# Substitutions in a minibinder against a GntR-type helix-turn-helix protein

The target was an HTH gntR-type domain-containing protein from unclassified Candidatus Omnitrophota.

Target sequence: MINFSIKFQSGVPIYEQIIYAVKKAIVSEQLRPGDTFPSVRELSKDLRINPNTAQKVIAHLVREKLLIIKPGIGSVVSELKEATDLQRKEILDTEIEKLVVEAKRLLINKKEVIDAVKSHWNLDNEE

Starting minibinder: GLSPKQQDKAYNLLLIIAVKYPEYLNDELEDKFFNESRDFAEEQEGKIDEAMVEKFFFEFLERNQ

Predicted structure:
Amino acid sequence: MINFSIKFQSGVPIYEQIIYAVKKAIVSEQLRPGDTFPSVRELSKDLRINPNTAQKVIAHLVREKLLIIKPGIGSVVSELKEATDLQRKEILDTEIEKLVVEAKRLLINKKEVIDAVKSHWNLDNEE
Amino acid sequence: GLSPKQQDKAYNLLLIIAVKYPEYLNDELEDKFFNESRDFAEEQEGKIDEAMVEKFFFEFLERNQ
Repeated sequence: MINFSIKFQSGVPIYEQIIYAVKKAIVSEQLRPGDTFPSVRELSKDLRINPNTAQKVIAHLVREKLLIIKPGIGSVVSELKEATDLQRKEILDTEIEKLVVEAKRLLINKKEVIDAVKSHWNLDNEE
Repeated sequence: GLSPKQQDKAYNLLLIIAVKYPEYLNDELEDKFFNESRDFAEEQEGKIDEAMVEKFFFEFLERNQ
């Protein structure tokens, strides 16, 4: 049984939606370091996706250092690590700039953006 | 076919090899590798180990150059 929830939406690849749901579960502590992550078989069964998609999800999360494959056990949620200088710059400079440009283009004011950030930052759980 | 336990072990080995050599795989090759390597695991009746999958991986790469 998977230890996180997913609501699939049309218009977004299922692969990407699963990756995002897992990342969200990790930052909200629904999935904690040391937790056993579902196997390829369990993901395929529970999410009704083919084994290829499930394998790609797990491989991606391992490459991002969010999962560790432990021989004989399977995949386990890893400890969160502080951002490297490059990861920090990507988030705080590049992605924030993209957000600000798009918000300004759509005439969304600064206060609205800041309030939304505060709201999402303080998510303790998702209902 | 493979039992659920055999599938879990086999699929875990395929993942170990795929993430060990990320520089050799793009999205299309990764999809093809997982499909062909699952067939390989079934042909071996789940009797595979890391060395066997690694050999299969590099043979797969040569076939797809």

All structures and binding outcomes described here were predicted by a computer model rather than measured.

## Trial 1

The binding outlook for A to Q at position 18 was likely negative. In the binder's first helix, A18 had only grazed the target's R63, whereas the longer Q18 lay against the target's Q55 and hydrogen bonded to it. Meanwhile, the binder's E30 lost its salt bridge to R63, and its D31 lost a hydrogen bond to the target's N52 and close contact with K56. The new bond apparently did not pay for these losses along the second helix. The starting design remained the current lead.

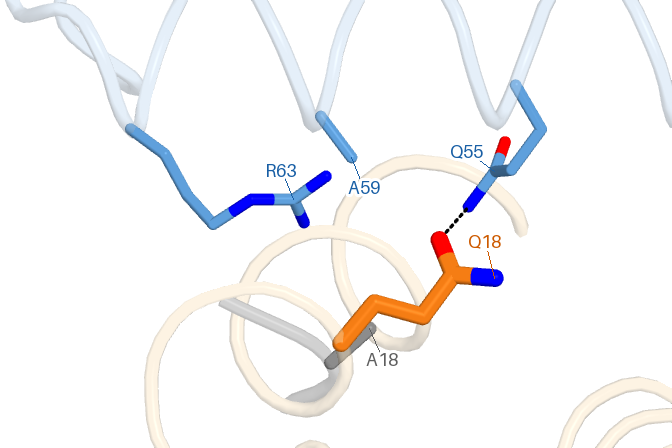
A to Q at position 18, with the old side chain in gray, the new one in orange and target residues Q55, A59 and R63 in blue. Here and below, any dashes link polar atoms that lie close in one sampled model; the text counts only contacts that most of the models share.

## Trial 2

Given D to P at position 8, A to E at position 18 and D to Q at position 31, the model expected greatly diminished binding. It could not place this variant on the target with confidence, so only the old contacts offered clues.

The binder's D8 had formed a salt bridge with the target's R41, and D31 another with K56. Both substitutions removed the charge needed for such a pairing. Proline also tends to disrupt a helix, and glutamate added bulk where A18 had been. Any of these could have contributed, and none was kept.

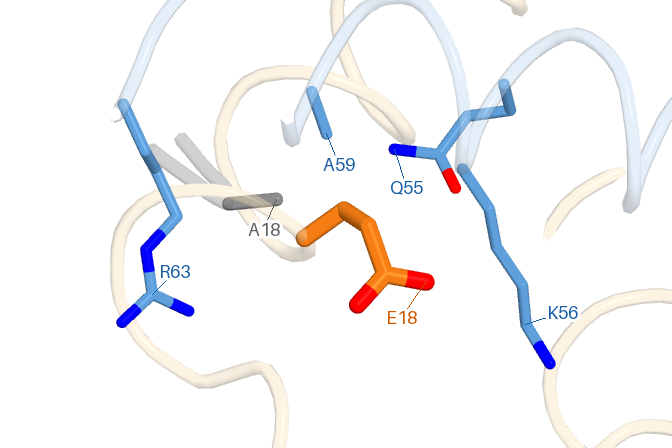
A to E at position 18, with target residues Q55, K56, A59 and R63.

## Trial 3

The binder with E to R at position 30 was predicted to bind far less avidly than the current lead. E30, in the second helix, had made a salt bridge with the target's R63, and without it no reliable arrangement of the complex emerged. Reversing the charge probably turned an attraction into a repulsion between arginines. E30 stayed.

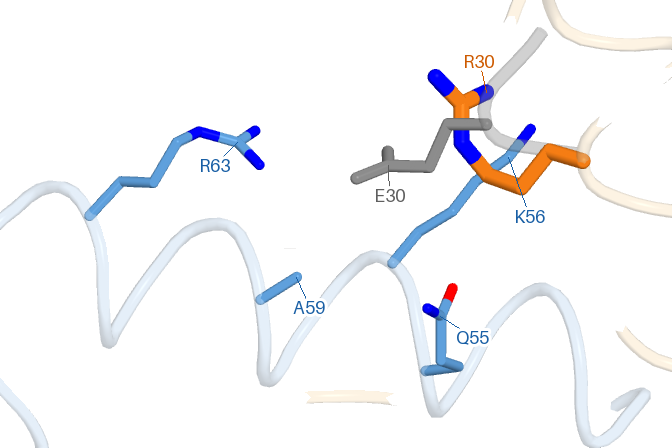
E to R at position 30, with target residues Q55, K56, A59 and R63.

## Trial 4

Checked in silico, L to Q at position 25, F to Y at position 34 and R to H at position 38 together looked like a downgrade. Position 25, in a loop, had no lasting contact with the target in either form. Y34 kept the contacts of F34 with the target's Q55 and K56 and added N52. H38, however, gave up R38's contact with the target's P51 and its hydrogen bonds to N52 and Q55.

Elsewhere, the binder's N35 gained a hydrogen bond to N52, while V19 lost touch with the target's A59 and D31 fitted less closely against K56. Losing R38 was a plausible cause, but the trial could not separate the substitutions, and all were dropped.

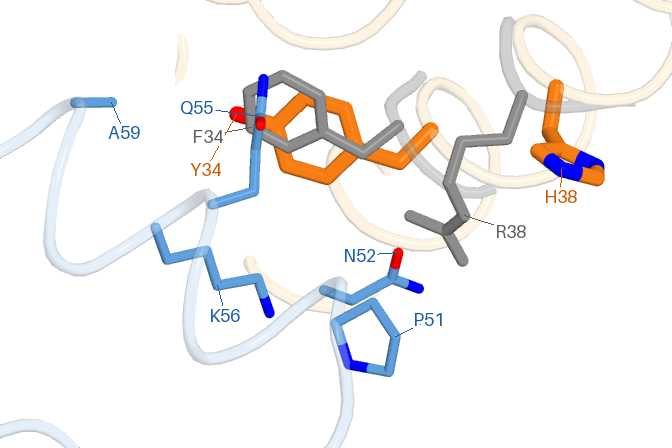
F to Y at position 34 and R to H at position 38, with target residues P51, N52, Q55, K56 and A59.

## Trial 5

Following R to N at position 38, the complex was predicted to be about equally stable. N38 no longer rested against the target's P51, but it still hydrogen bonded to N52 and Q55. The binder's Y11 picked up P51, and N35 bonded to N52 while D31 stopped doing so. This suggested that hydrogen bonding mattered more at position 38 than positive charge. With no clear gain, the current lead kept R38.

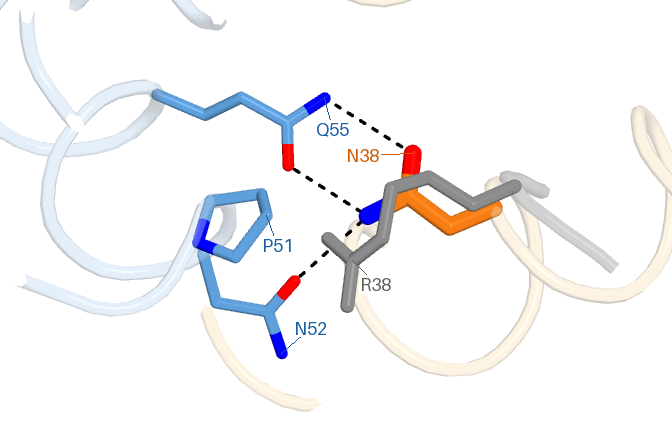
R to N at position 38, with target residues P51, N52 and Q55.

## Trial 6

The next variant carried Y to D at position 11, E to Q at position 23 and N to D at position 35, and it was predicted to bind tighter than the current lead. D11 lay against the target's V40, as the much larger tyrosine had. Position 23, in a loop, made no persistent contact before or after. N35 had only brushed the target's N52, but D35 hydrogen bonded to it, a natural role for a carboxylate beside an amide.

The binder's D31 lost its own bond to N52, and R38 lost its contact with the target's P51 and its bond to Q55. The added acids may have suited a target face bearing R41 and K56, though no single substitution could be credited. All three were carried forward as the current lead.

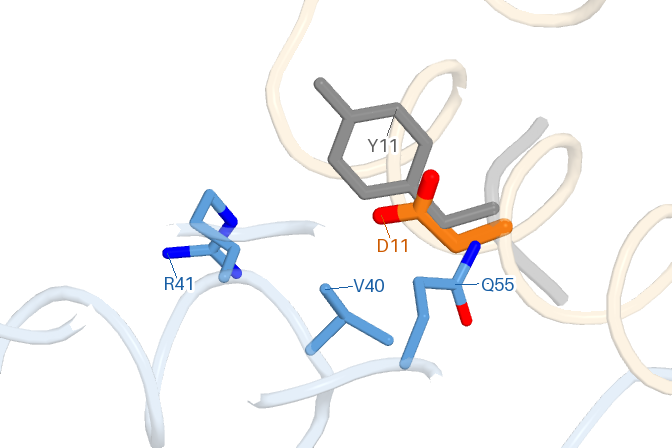
Y to D at position 11, with target residues V40, R41 and Q55.

## Trial 7

For L to F at position 15, the predicted binding outlook was strongly negative. L15, in the first helix, had nestled against the target's Q55, I58 and A59. With phenylalanine, the model found no convincing way to seat the binder. The rigid ring was probably too large for this spot, and the substitution was discarded.

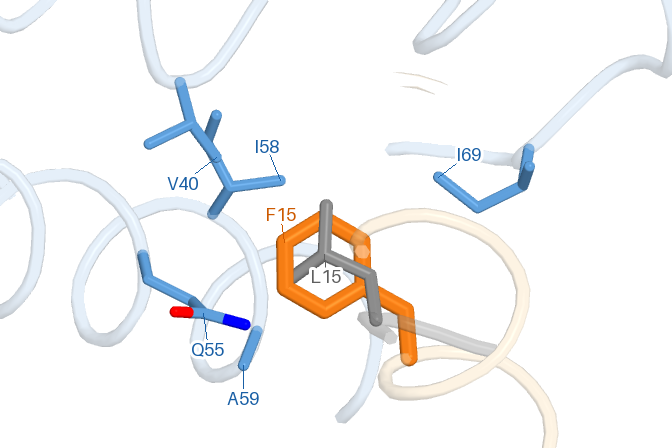
L to F at position 15, with target residues V40, Q55, I58, A59 and I69.

## Trial 8

Given L to T at position 15, the model expected improved binding. T15 gave up leucine's contact with the target's I58, kept A59, added I69 and formed a hydrogen bond with Q55. The binder's R38 also recovered its bond to Q55.

Threonine offers both a methyl group and a hydroxyl, a good match for a site where nonpolar residues border a glutamine. Together with the phenylalanine result, this suggested that compactness and a polar partner were worth more here than greasy bulk. The variant became the current lead.

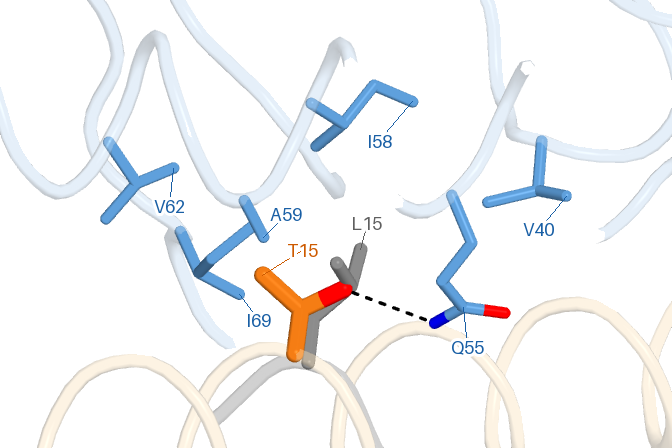
L to T at position 15, with target residues V40, Q55, I58, A59, V62 and I69.

## Trial 9

The binder with P to M at position 22, D to E at position 27 and D to G at position 31 was expected to bind less avidly than the current lead. In the loop, M22 leaned on the target's R63, which proline had hardly reached. E27 preserved the salt bridge that D27 made with the target's K56. G31 lost its predecessor's salt bridge to that lysine and instead bonded to N52 through its backbone.

The binder's D8 also gained a hydrogen bond to the target's S39, and F34 gained contact with K56. The lost charge pair, or the flexibility of glycine within a helix, may have outweighed these additions, but neither was tested alone. The set was not retained.

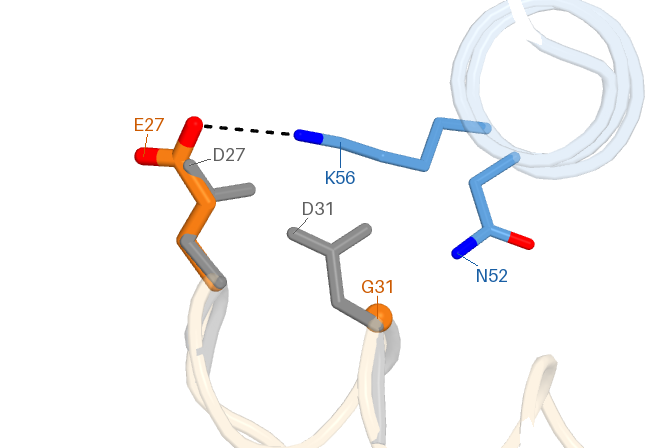
D to G at position 31 and D to E at position 27, with target residues N52 and K56.

## Trial 10

In silico, D to E at position 8 looked like a step down. D8 had formed a salt bridge with the target's R41, whereas E8 rested against S39 instead. The binder's F34 gained contact with the target's K56, evidently without compensating. The charge was unchanged, so the extra methylene probably carried the carboxylate out of position. D8 stayed.

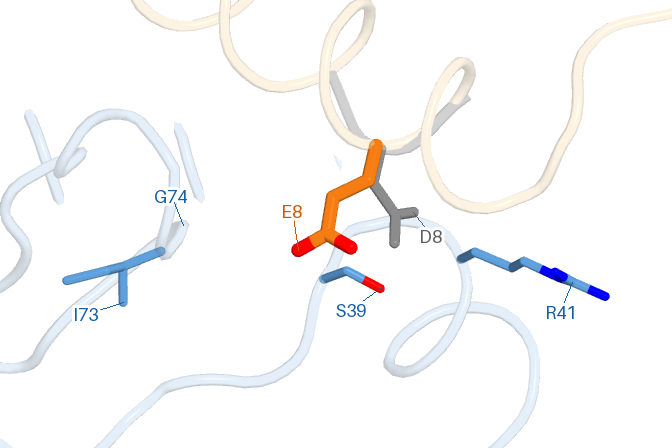
D to E at position 8, with target residues S39, R41, I73 and G74.

## Trial 11

After D to V at position 11, the modelled complex was less stable. In the current lead, D11 touched the target's V40 and made a backbone hydrogen bond with Q55. V11 touched both residues but lacked that bond, and the binder's F34 again picked up the target's K56. Although valine might seem the natural neighbor for V40, its branched side chain may have shifted the local fit, and it also removed a negative charge near the target's R41. D11 was retained.

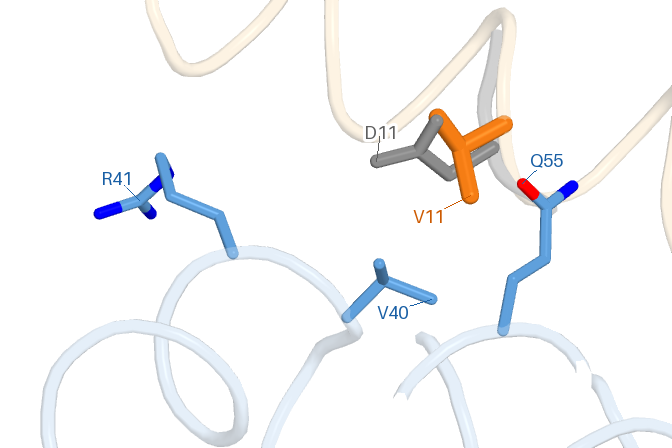
D to V at position 11, with target residues V40, R41 and Q55.

## Trial 12

With D to E at position 39, the variant and the current lead were predicted to bind about the same. Neither side chain at this second-helix position engaged the target consistently. The same lengthening that had been costly at position 8 mattered little here, presumably because there was no partner to lose. D39 stayed.

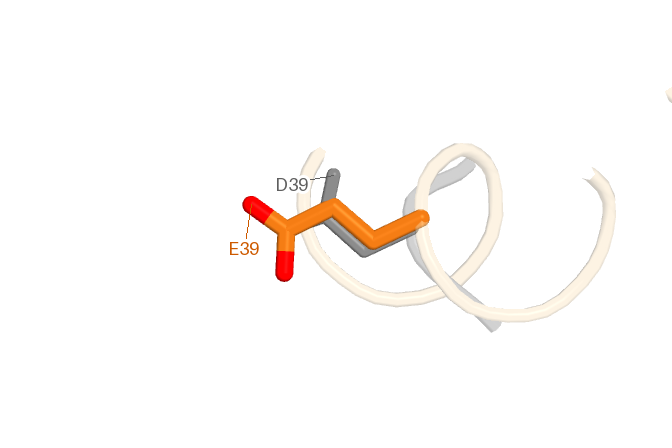
D to E at position 39, with no target residue close enough to be drawn.

## Trial 13

The binding outlook for V to I at position 53 was likely neutral. This position lay in the binder's third helix, away from the interface, and neither residue kept up any contact with the target. The extra carbon seemed to be tolerated without benefit, so the current lead was unchanged.

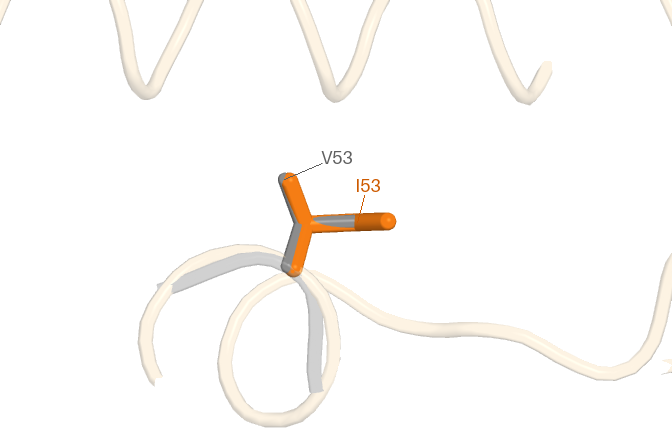
V to I at position 53, with no target residue close enough to be drawn.

## Trial 14

Given L to I at position 14, the model expected better binding. Both side chains only skimmed the target's Q55, so direct contact did not explain the gain. The differences appeared on the binder's second helix: D31 gained a backbone hydrogen bond to the target's N52, F34 settled against K56, and R38 bonded to the backbone of P51.

Isoleucine may have subtly adjusted how the binder's helices sat together. The F34 contact alone was an unlikely explanation, since it had also appeared in less favorable variants. This design became the current lead.

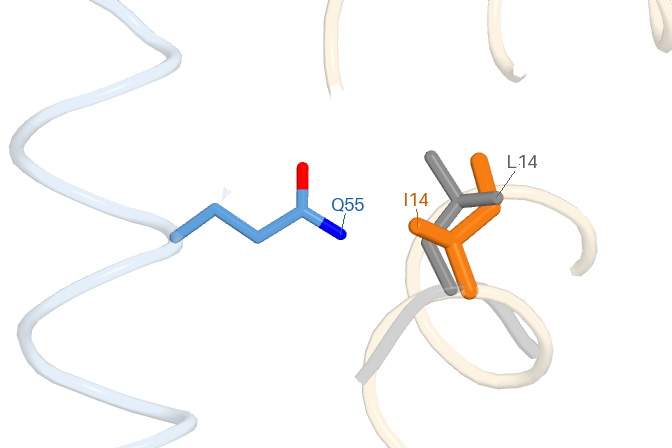
L to I at position 14, with target residue Q55.

## Trial 15

The binder with R to L at position 38 was predicted to hold the target less avidly than the current lead. R38 had lain against the target's P51 and hydrogen bonded to its backbone, as well as to N52 and Q55. L38 made no lasting contact, and the binder's A18 lost a backbone hydrogen bond to the target's R63.

Leucine's side chain cannot hydrogen bond. The result fitted the earlier trials at this position, in which asparagine kept bonds to N52 and Q55 and held level, while histidine lost them in a less favorable variant. R38 stayed.

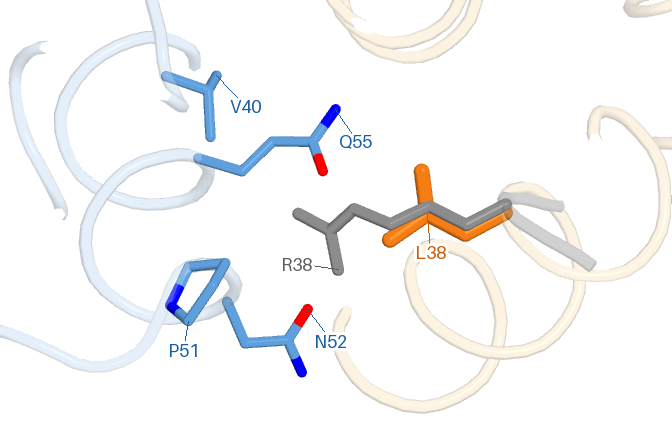
R to L at position 38, with target residues V40, P51, N52 and Q55.

## Trial 16

When modelled, F to H at position 34 looked like a downgrade. F34 had spread across the target's N52, Q55 and K56, while H34 reached only Q55. The binder's I14 came into closer contact with Q55, apparently too little to make up the difference. The smaller, more polar ring probably covered the carbon portions of these target side chains less well. F34 was kept.

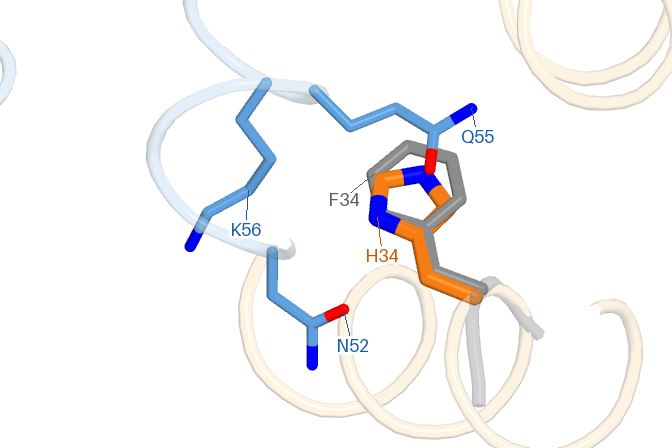
F to H at position 34, with target residues N52, Q55 and K56.

## The final design

The best design overall came from trial 14. It carried Y to D at position 11, L to I at position 14, L to T at position 15, E to Q at position 23 and N to D at position 35. It was predicted to bind far better than the starting design, with a confidently modelled interface.

Final sequence: GLSPKQQDKADNLITIIAVKYPQYLNDELEDKFFDESRDFAEEQEGKIDEAMVEKFFFEFLERNQ

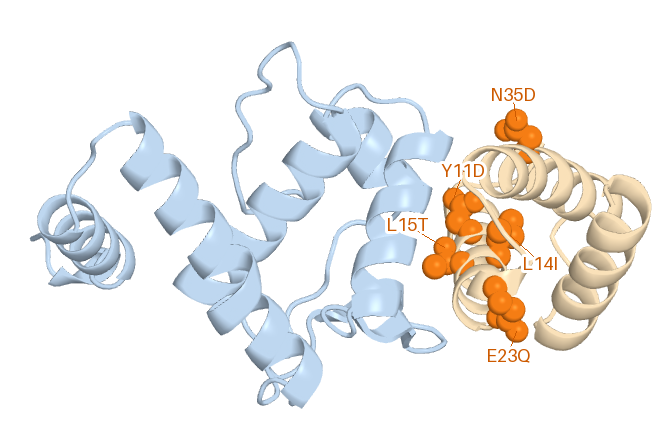
The whole final complex, with the target in pale blue, the binder in pale orange and the side chains that differ from the start as orange spheres.

## What this target wants from a binder

The predictions favored acidic binder residues opposite the target's basic ones: D8 with R41, E30 with R63 and D31 with K56. Position 8 preferred the shorter acid, and reversing the charge at position 30 was among the most damaging substitutions. The evidence for D31 was less direct, because it was changed only alongside other residues.

Along the first helix, the model favored a compact T15 that bonded to the target's Q55 while touching A59 and I69. It preferred aspartate to valine at position 11, isoleucine to leucine at 14 and alanine to glutamine at 18. The binder's P4 against R41, N12 and I16 against I69, and V19 against A59, V62 and R63 completed this surface, though none of them was varied.

On the second helix, the predictions favored a broad ring at position 34 covering the target's N52, Q55 and K56, and a side chain at position 38 able to hydrogen bond to N52 and Q55, either arginine or asparagine. D35 also bonded to N52, but its contribution was never isolated.

The predictions argued against aromatic bulk at position 15, a positive charge at 30, histidine at 34 and a nonpolar side chain at 38. Conservative substitutions away from the interface, at positions 39 and 53, offered no expected gain.